Biochemist: Which surface does this nanobody cover on its target, the Methanimicrococcus tRNA (pseudouridine(54)-N(1))-methyltransferase?

The target sequence is MKDFVIIGNKAVNGGKISLNDLPGSAGRMDVLCRCVTSALFISFGMRRDINVWLILKGEPGPDKIVRFNGETMRSLNPDERSSGSLIQKALLIDASEIEKQSTPGVFVRYGNLAQLLNEFSEEKRPLFYLKEDGDDVTEMIQTESAALLENGVYILGDNQGVFEDDEKMIENADALKISVGPISLLSSQCITLILNVLDRATNK

The starting nanobody is DVQLQESGGGLVQAGGSLRLSCAASGSNLRKQLPGWWRQAPGKEREFVARILGSIYISLADSVKGRFTISIDSAENTLALQMNRLKPEDTAVYYCFAIKRKLYWGQGTQVTVSS

Structure prediction before any mutation:
Amino acid sequence: MKDFVIIGNKAVNGGKISLNDLPGSAGRMDVLCRCVTSALFISFGMRRDINVWLILKGEPGPDKIVRFNGETMRSLNPDERSSGSLIQKALLIDASEIEKQSTPGVFVRYGNLAQLLNEFSEEKRPLFYLKEDGDDVTEMIQTESAALLENGVYILGDNQGVFEDDEKMIENADALKISVGPISLLSSQCITLILNVLDRATNK
Amino acid sequence: DVQLQESGGGLVQAGGSLRLSCAASGSNLRKQLPGWWRQAPGKEREFVARILGSIYISLADSVKGRFTISIDSAENTLALQMNRLKPEDTAVYYCFAIKRKLYWGQGTQVTVSS
């Protein structure tokens, strides 16, 4: 089971979201939607061994977490509008600290990065933080680390990266910095490259 | 930039024990996914052990239950405790670590006699 955690620094966490202008009206929800698509969709079906955790830190607050469970989700169209529609539906749910299901395999709750990191640490899950200066994931595969990476929690920012306070939390949780290459890529591109490396190492 | 120096190799009888050590400079081993590989004469190199953060340990099946890997963070050293050694454990043992890329030590010879 792989978990992708995407920090949406300005992503709206309440009210009605306009699907026609996700970048302008929803605090760059389009970035988060592309990450959902990159993590879950393949040409013929979906990856079933993945959770995507969207941390929505924008207005009106407090922070919410929308979780996509690849195991239990229904088929989606692989575009931003489909993912955005599911997030919109999730945000209409009256959230609590306990997860509530919106549509099959899509869940919403109140929660923040600190709580989620603590939950994964209690589960003894290896934490990976995507940074350009991190250890190259293709070098890590050469060290028989495929099983470690297959059980990993991958932490990524949005178009603004990860802010200092959140970065300190990630570092204090002892996350290993990893990279997909020397060039700074979009978070959705990083997800695709991580999954490709793992597909090559573990599936045939 | 990263320098790795192995020590603790030698000749030992089957059933014996050795402790290998790897001293690192230019890297923090606790954060660098270090480990051990080995290469016997005429064979391809073989993974032995890897560790992340003192708790995420991987061992080759051939050494499980006999070898233990650990990090001393204060001394920035990696250790491989090898117990119940067999003649097939005879090889040059290499320490490795990742700091962006993979780095290797010079190796230390382990010879297990029957």

Structural biologist: It covers an acidic loop around D135, a helical stretch around M140 and T143, and a patch including P126, L148 and L176. Numbering is sequential along each chain, not an antibody scheme, so numbers above 114 belong to the target. All structures and outcomes here are model predictions, plausible but untested.

Biochemist: Take K to E at position 31, Q to N at position 32 and L to V at position 102. K31 and Q32 in CDR1 graze D135; L102 in CDR3 contacts Q142 and hydrogen-bonds through its backbone to E139. Which way does binding move?

Structural biologist: Sharply downward in the prediction, with no reliable pose. An acid near D135 may be repelled, though no mutation is isolated.

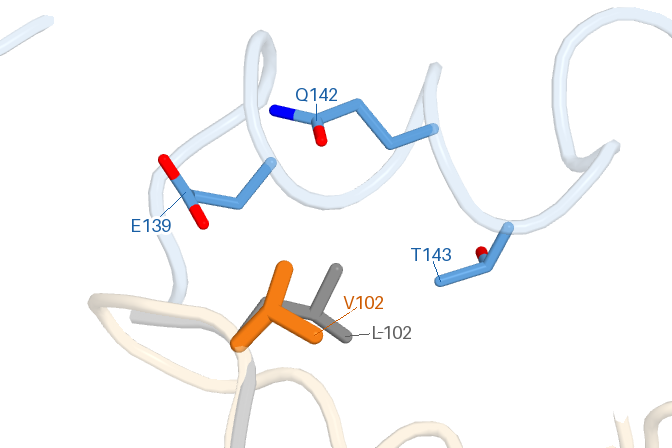
L to V at position 102, overlaid on the earlier pose near E139 and Q142, with the old side chain gray, the new orange and target residues blue. In every panel, a dashed line is a polar contact in that particular model; some don't hold up in repeat predictions, and the text doesn't count them.

Biochemist: Try R to P at position 30, L to I at position 52 and R to K at position 100. R30 has no stable contact, L52 in CDR2 meets L148 and L176, and R100 grips the acidic loop. Does this beat the incumbent, still our starting design?

Structural biologist: No, predicted binding declines greatly, and placement is uncertain. Proline or the branched isoleucine might distort a binding loop.

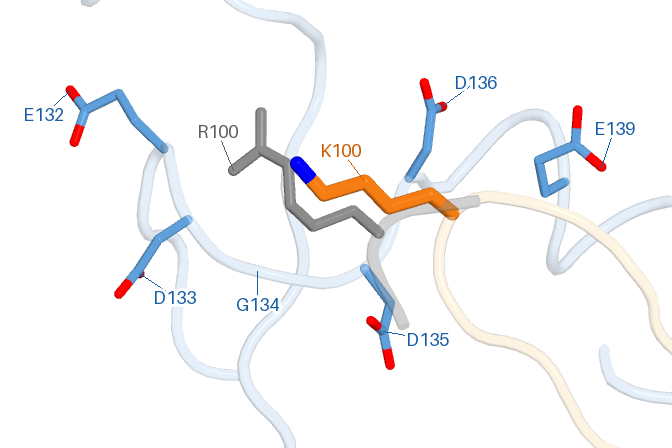
R to K at position 100, beside E132 through D136.

Biochemist: Are F to M at position 96 and R to Y at position 100 enhancing or reducing? F96 rests on T143; R100 hydrogen-bonds to E132's backbone.

Structural biologist: I expect them to be strongly reducing. No dependable pose emerges, perhaps because a positive charge leaves the acidic loop.

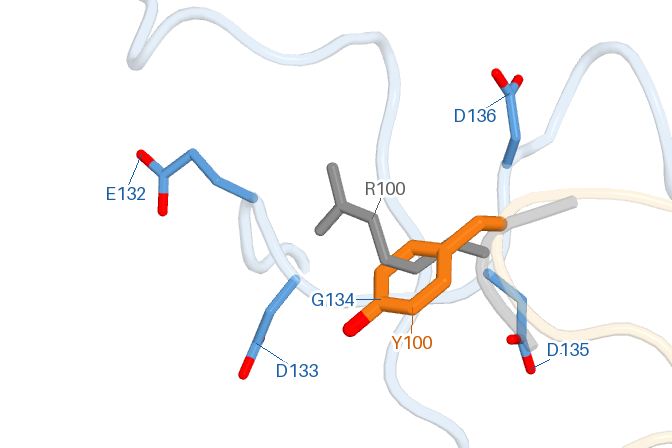
R to Y at position 100, beside E132 through D136.

Biochemist: What about I to L at position 98, R to K at position 100 and K to R at position 101? I98 contacts D135, M140 and T143, R100 reaches E132, and K101 brushes E139.

Structural biologist: They leave predicted binding about as is, so the incumbent stays. L98 trades T143 for E139. K100 loses the E132 bond but keeps backbone bonds to D135 and D136, which may matter more.

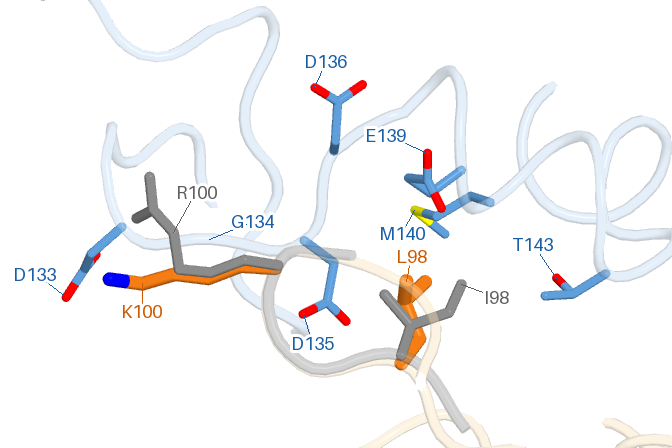
R to K at position 100 and I to L at position 98, near D135 and M140.

Biochemist: Consider L to I at position 33, Y to P at position 56 and I to V at position 98. L33 and I98 touch M140; Y56 in CDR2 lies against K124, R125, P126 and L148. Up or down?

Structural biologist: Modelled binding deteriorates steeply, without a trustworthy pose. Proline probably cannot replace that broad aromatic surface.

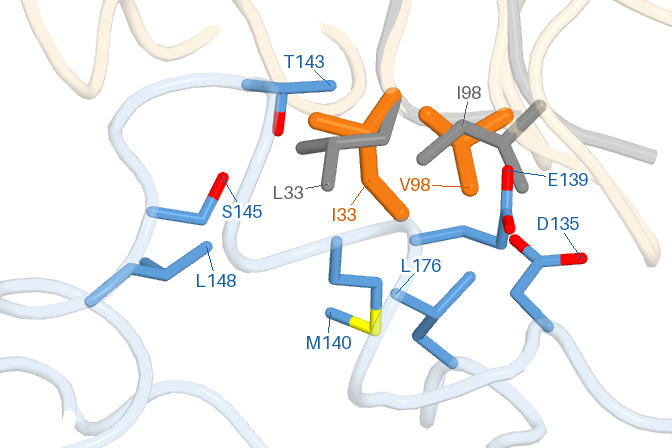
I to V at position 98 and L to I at position 33, overlaid on the earlier pose near M140.

Biochemist: Do I to A at position 98 and L to N at position 102, which touch M140 and Q142 respectively, improve binding?

Structural biologist: No, computed binding falls a long way, and docking is unresolved. Both remove nonpolar surface that likely shields the helix.

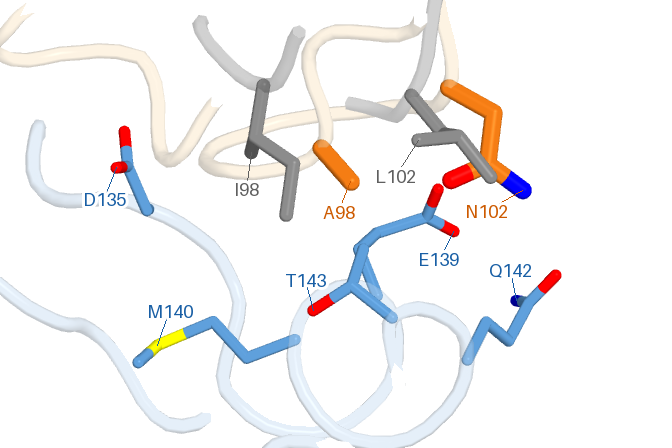
I to A at position 98 and L to N at position 102, overlaid on the earlier pose near M140 and Q142.

Biochemist: Now Q to R at position 32, Y to F at position 56 and R to K at position 100. Q32 grazes D135, while Y56 and R100 hydrogen-bond to the backbones of R125 and E132. Enhancing or reducing?

Structural biologist: Expected to be enhancing, and this variant becomes the incumbent. Both those bonds go, but F56 keeps its packing and R32 forms a salt bridge with D135. That charge pairing plausibly helps, though the mutations share the credit.

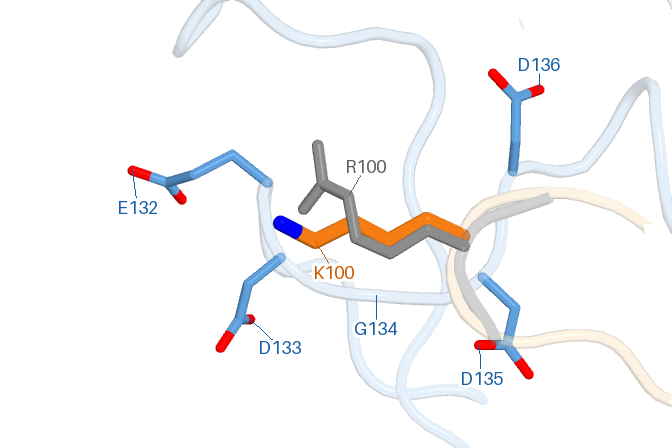
R to K at position 100, near E132, D133 and D135.

Biochemist: How do R to Y at position 32 and L to F at position 33 change things? R32 pairs with D135, and L33 touches M140.

Structural biologist: They erode predicted binding severely, leaving no credible pose. Tyrosine cannot form the salt bridge, and phenylalanine may crowd M140.

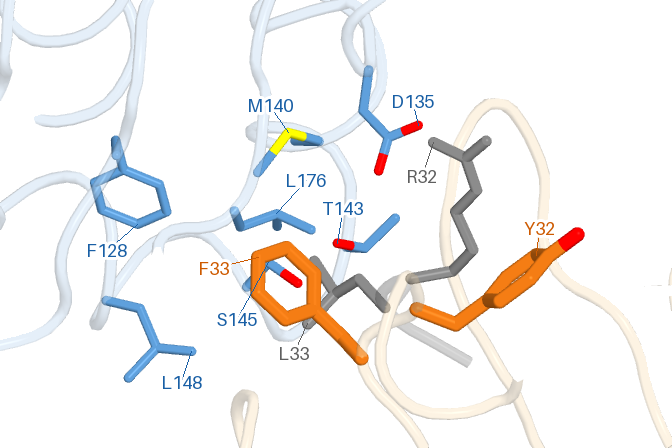
L to F at position 33 and R to Y at position 32, near D135 and M140.

Biochemist: Which direction for K to W at position 31, R to F at position 32 and F to Y at position 96? The old residues skim L176, pair with D135 and contact T143, respectively.

Structural biologist: Far downward, the model says, with placement uncertain. Losing the charge opposite D135 is again a suspect.

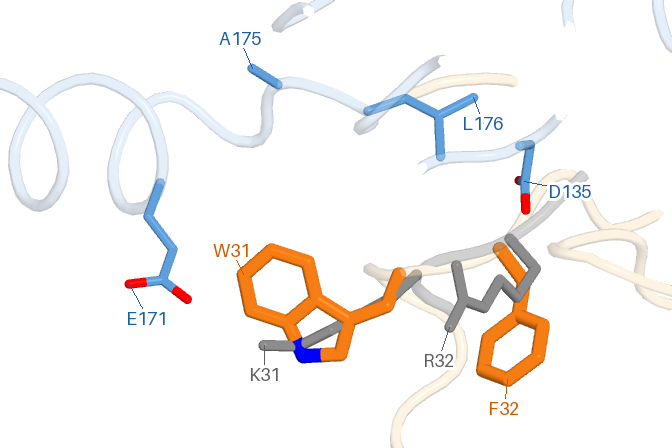
K to W at position 31 and R to F at position 32, near D135 and L176.

Biochemist: Do R to Y at position 50 and I to F at position 98 beat the incumbent? R50 in CDR2 now only skims T143 to S145 and L148; I98 contacts D135, E139, M140 and T143.

Structural biologist: Yes, predicted binding improves, and both carry forward. Y50 settles against S145 and L148, and F98 keeps the same neighbors. L102 gains packing against E139 and T143, while L33 loses M140. The rings probably fill the interface better.

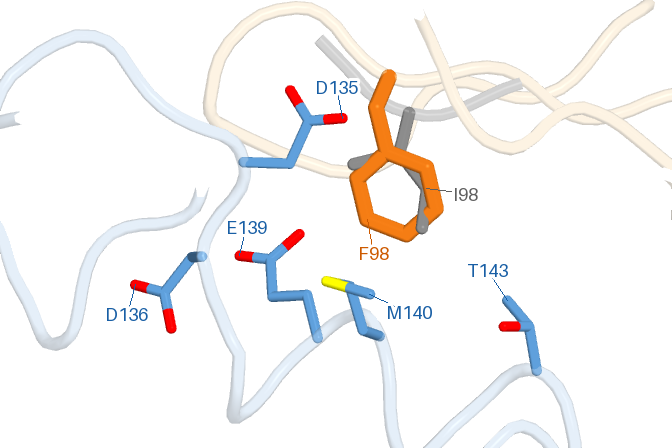
I to F at position 98, near D135, E139, M140 and T143.

Biochemist: Are R to Q at position 32 and F to I at position 98 enhancing or reducing? R32 pairs with D135; F98 spans D135 to T143.

Structural biologist: Expected to be reducing. Q32 makes no salt bridge, and I98 misses E139 and T143, suggesting that charge, ring size or both matter.

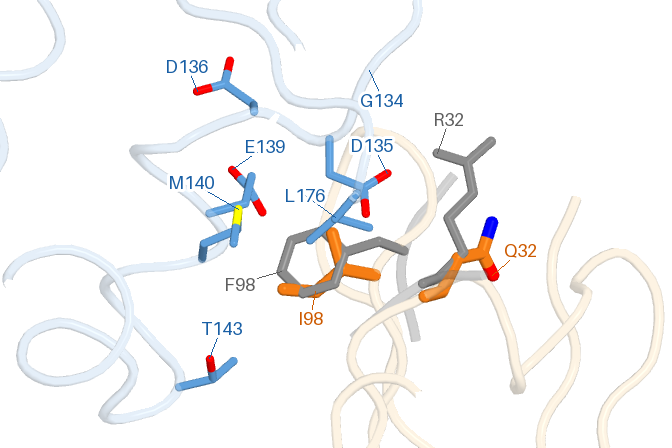
F to I at position 98 and R to Q at position 32, near D135 and M140.

Biochemist: What of R to T at position 30 and F to Y at position 56? R30 brushes D174; F56 covers K124 to P126 and L148.

Structural biologist: They erode computed binding greatly. T30 has no stable contact, yet Y56 keeps its packing and adds hydrogen bonds to the K124 and R125 backbones. The contacts don't explain so large a drop.

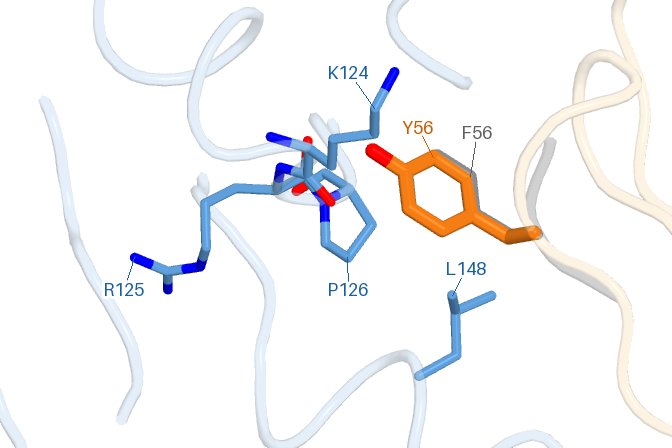
F to Y at position 56, near K124, R125, P126 and L148.

Biochemist: Take R to K at position 32, F to Y at position 98 and L to A at position 102. R32 pairs with D135; the others contact E139 and T143. Which direction?

Structural biologist: Steeply downward in the model, with no settled pose. Lysine keeps the charge, so shorter reach, the added hydroxyl or lost packing could be responsible.

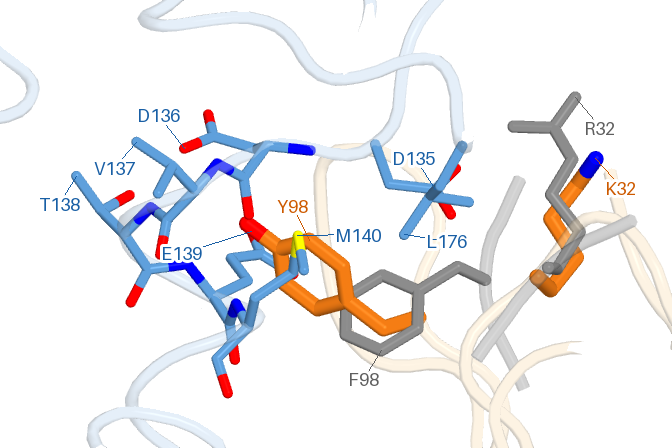
F to Y at position 98 and R to K at position 32, overlaid on the earlier pose near D135 and M140.

Biochemist: Do L to T at position 52 and K to A at position 101 improve on the incumbent? L52 contacts L176, and K101 grazes E139.

Structural biologist: No, predicted binding declines heavily, and the pose is doubtful. Threonine may cover the nonpolar L176 poorly, and alanine removes a charge near an acid.

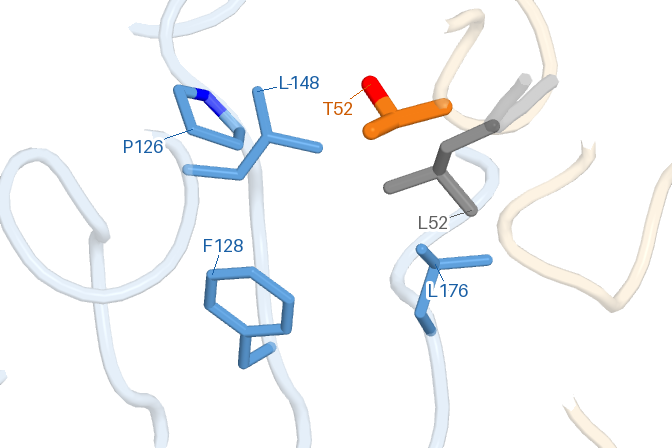
L to T at position 52, near L148 and L176.

Biochemist: And F to Y at position 98 with L to V at position 102, both currently against E139 and T143?

Structural biologist: Expected to be strongly reducing, with docking unresolved. The hydroxyl may fit badly, or valine may fall short of the helix.

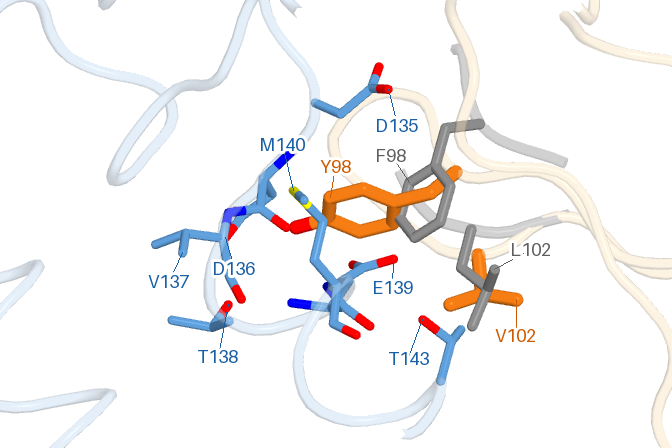
F to Y at position 98 and L to V at position 102, overlaid on the earlier pose near E139 and T143.

Biochemist: What follows from R to E at position 32, L to G at position 52 and F to V at position 98? The old residues meet D135, L176 and M140, respectively.

Structural biologist: They badly erode modelled binding, and no pose is convincing. Like charges would face each other at D135, and two nonpolar contacts would shrink.

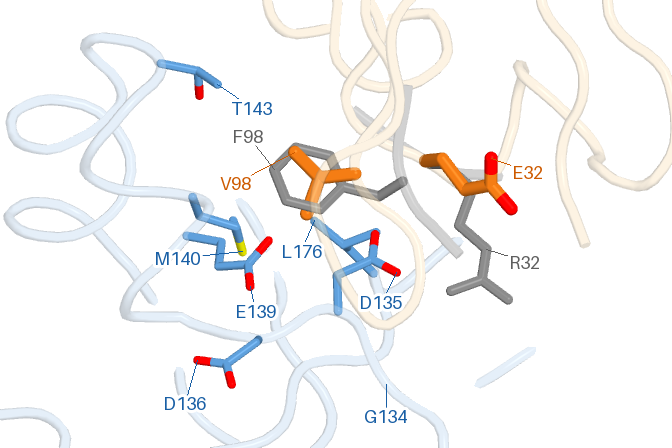
F to V at position 98 and R to E at position 32, overlaid on the earlier pose near D135 and M140.

Biochemist: Up or down for Y to R at position 50, L to T at position 52 and F to Y at position 96? These contact S145 and L148, L176, and T143, respectively.

Structural biologist: Predicted binding deteriorates sharply, without a reliable pose. All three add polarity, which may weaken the packing.

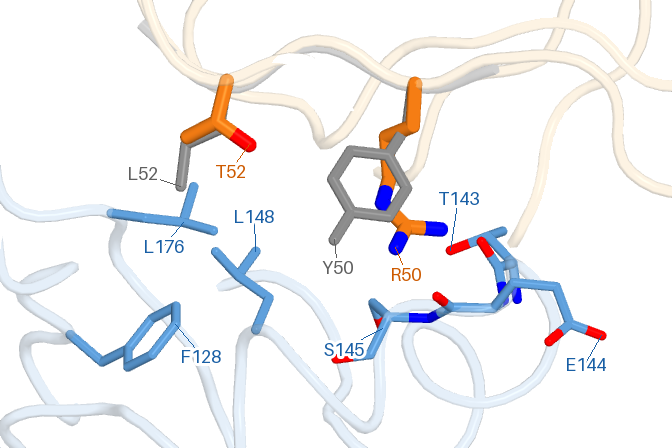
Y to R at position 50 and L to T at position 52, overlaid on the earlier pose near L148 and L176.

Biochemist: Do P to S at position 34 and S to A at position 58 beat the incumbent? Neither has a lasting target contact.

Structural biologist: Yes, computed binding improves, and both are kept. Neither new residue makes a lasting contact either, but Y50 and the binder's framework W37 gain E144, while R32 packs less against D135 and keeps its salt bridge. The effect is presumably indirect, through loop shape.

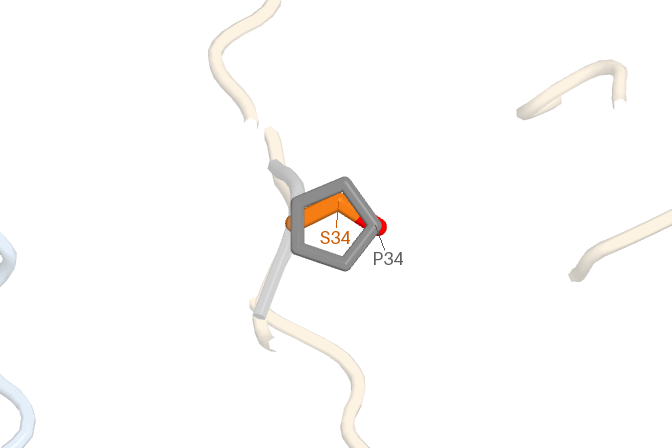
P to S at position 34, with no target residue close enough to draw.

Biochemist: Which design is best overall?

Structural biologist: That variant, with a confidently modelled interface and far better predicted binding than the start. Its sequence is DVQLQESGGGLVQAGGSLRLSCAASGSNLRKRLSGWWRQAPGKEREFVAYILGSIFIALADSVKGRFTISIDSAENTLALQMNRLKPEDTAVYYCFAFKKKLYWGQGTQVTVSS

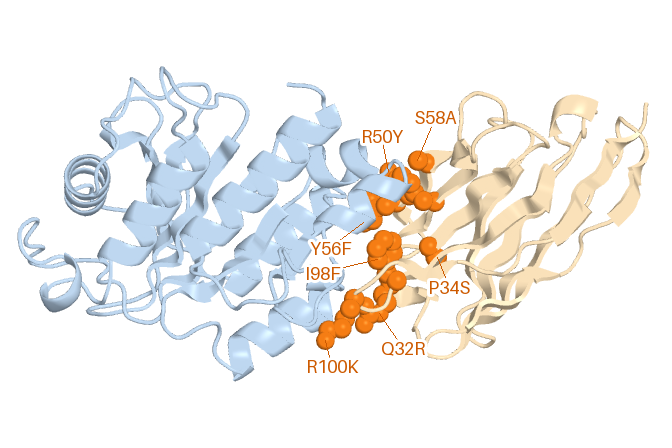
The final complex, target pale blue and binder pale orange, with side chains that differ from the start as orange spheres.

Biochemist: So what does this target want?

Structural biologist: The predictions favor arginine at binder position 32 opposite D135, and lysine or arginine at 100, its backbone bonded to D135 and D136. They favor F96, F98 and L102 on the helix, Y50 against S145 and L148, L52 on L176, and F56 over K124 to P126. Framework W37 and F47 cover E144, and S34 with A58 seems to help indirectly. Most mutations come in groups, so individual preferences remain inferences. With that caution, the predictions argue against acids near D135, losing the charge at 32, smaller residues at 52, 98 or 102, and added hydroxyls at 56, 96 or 98.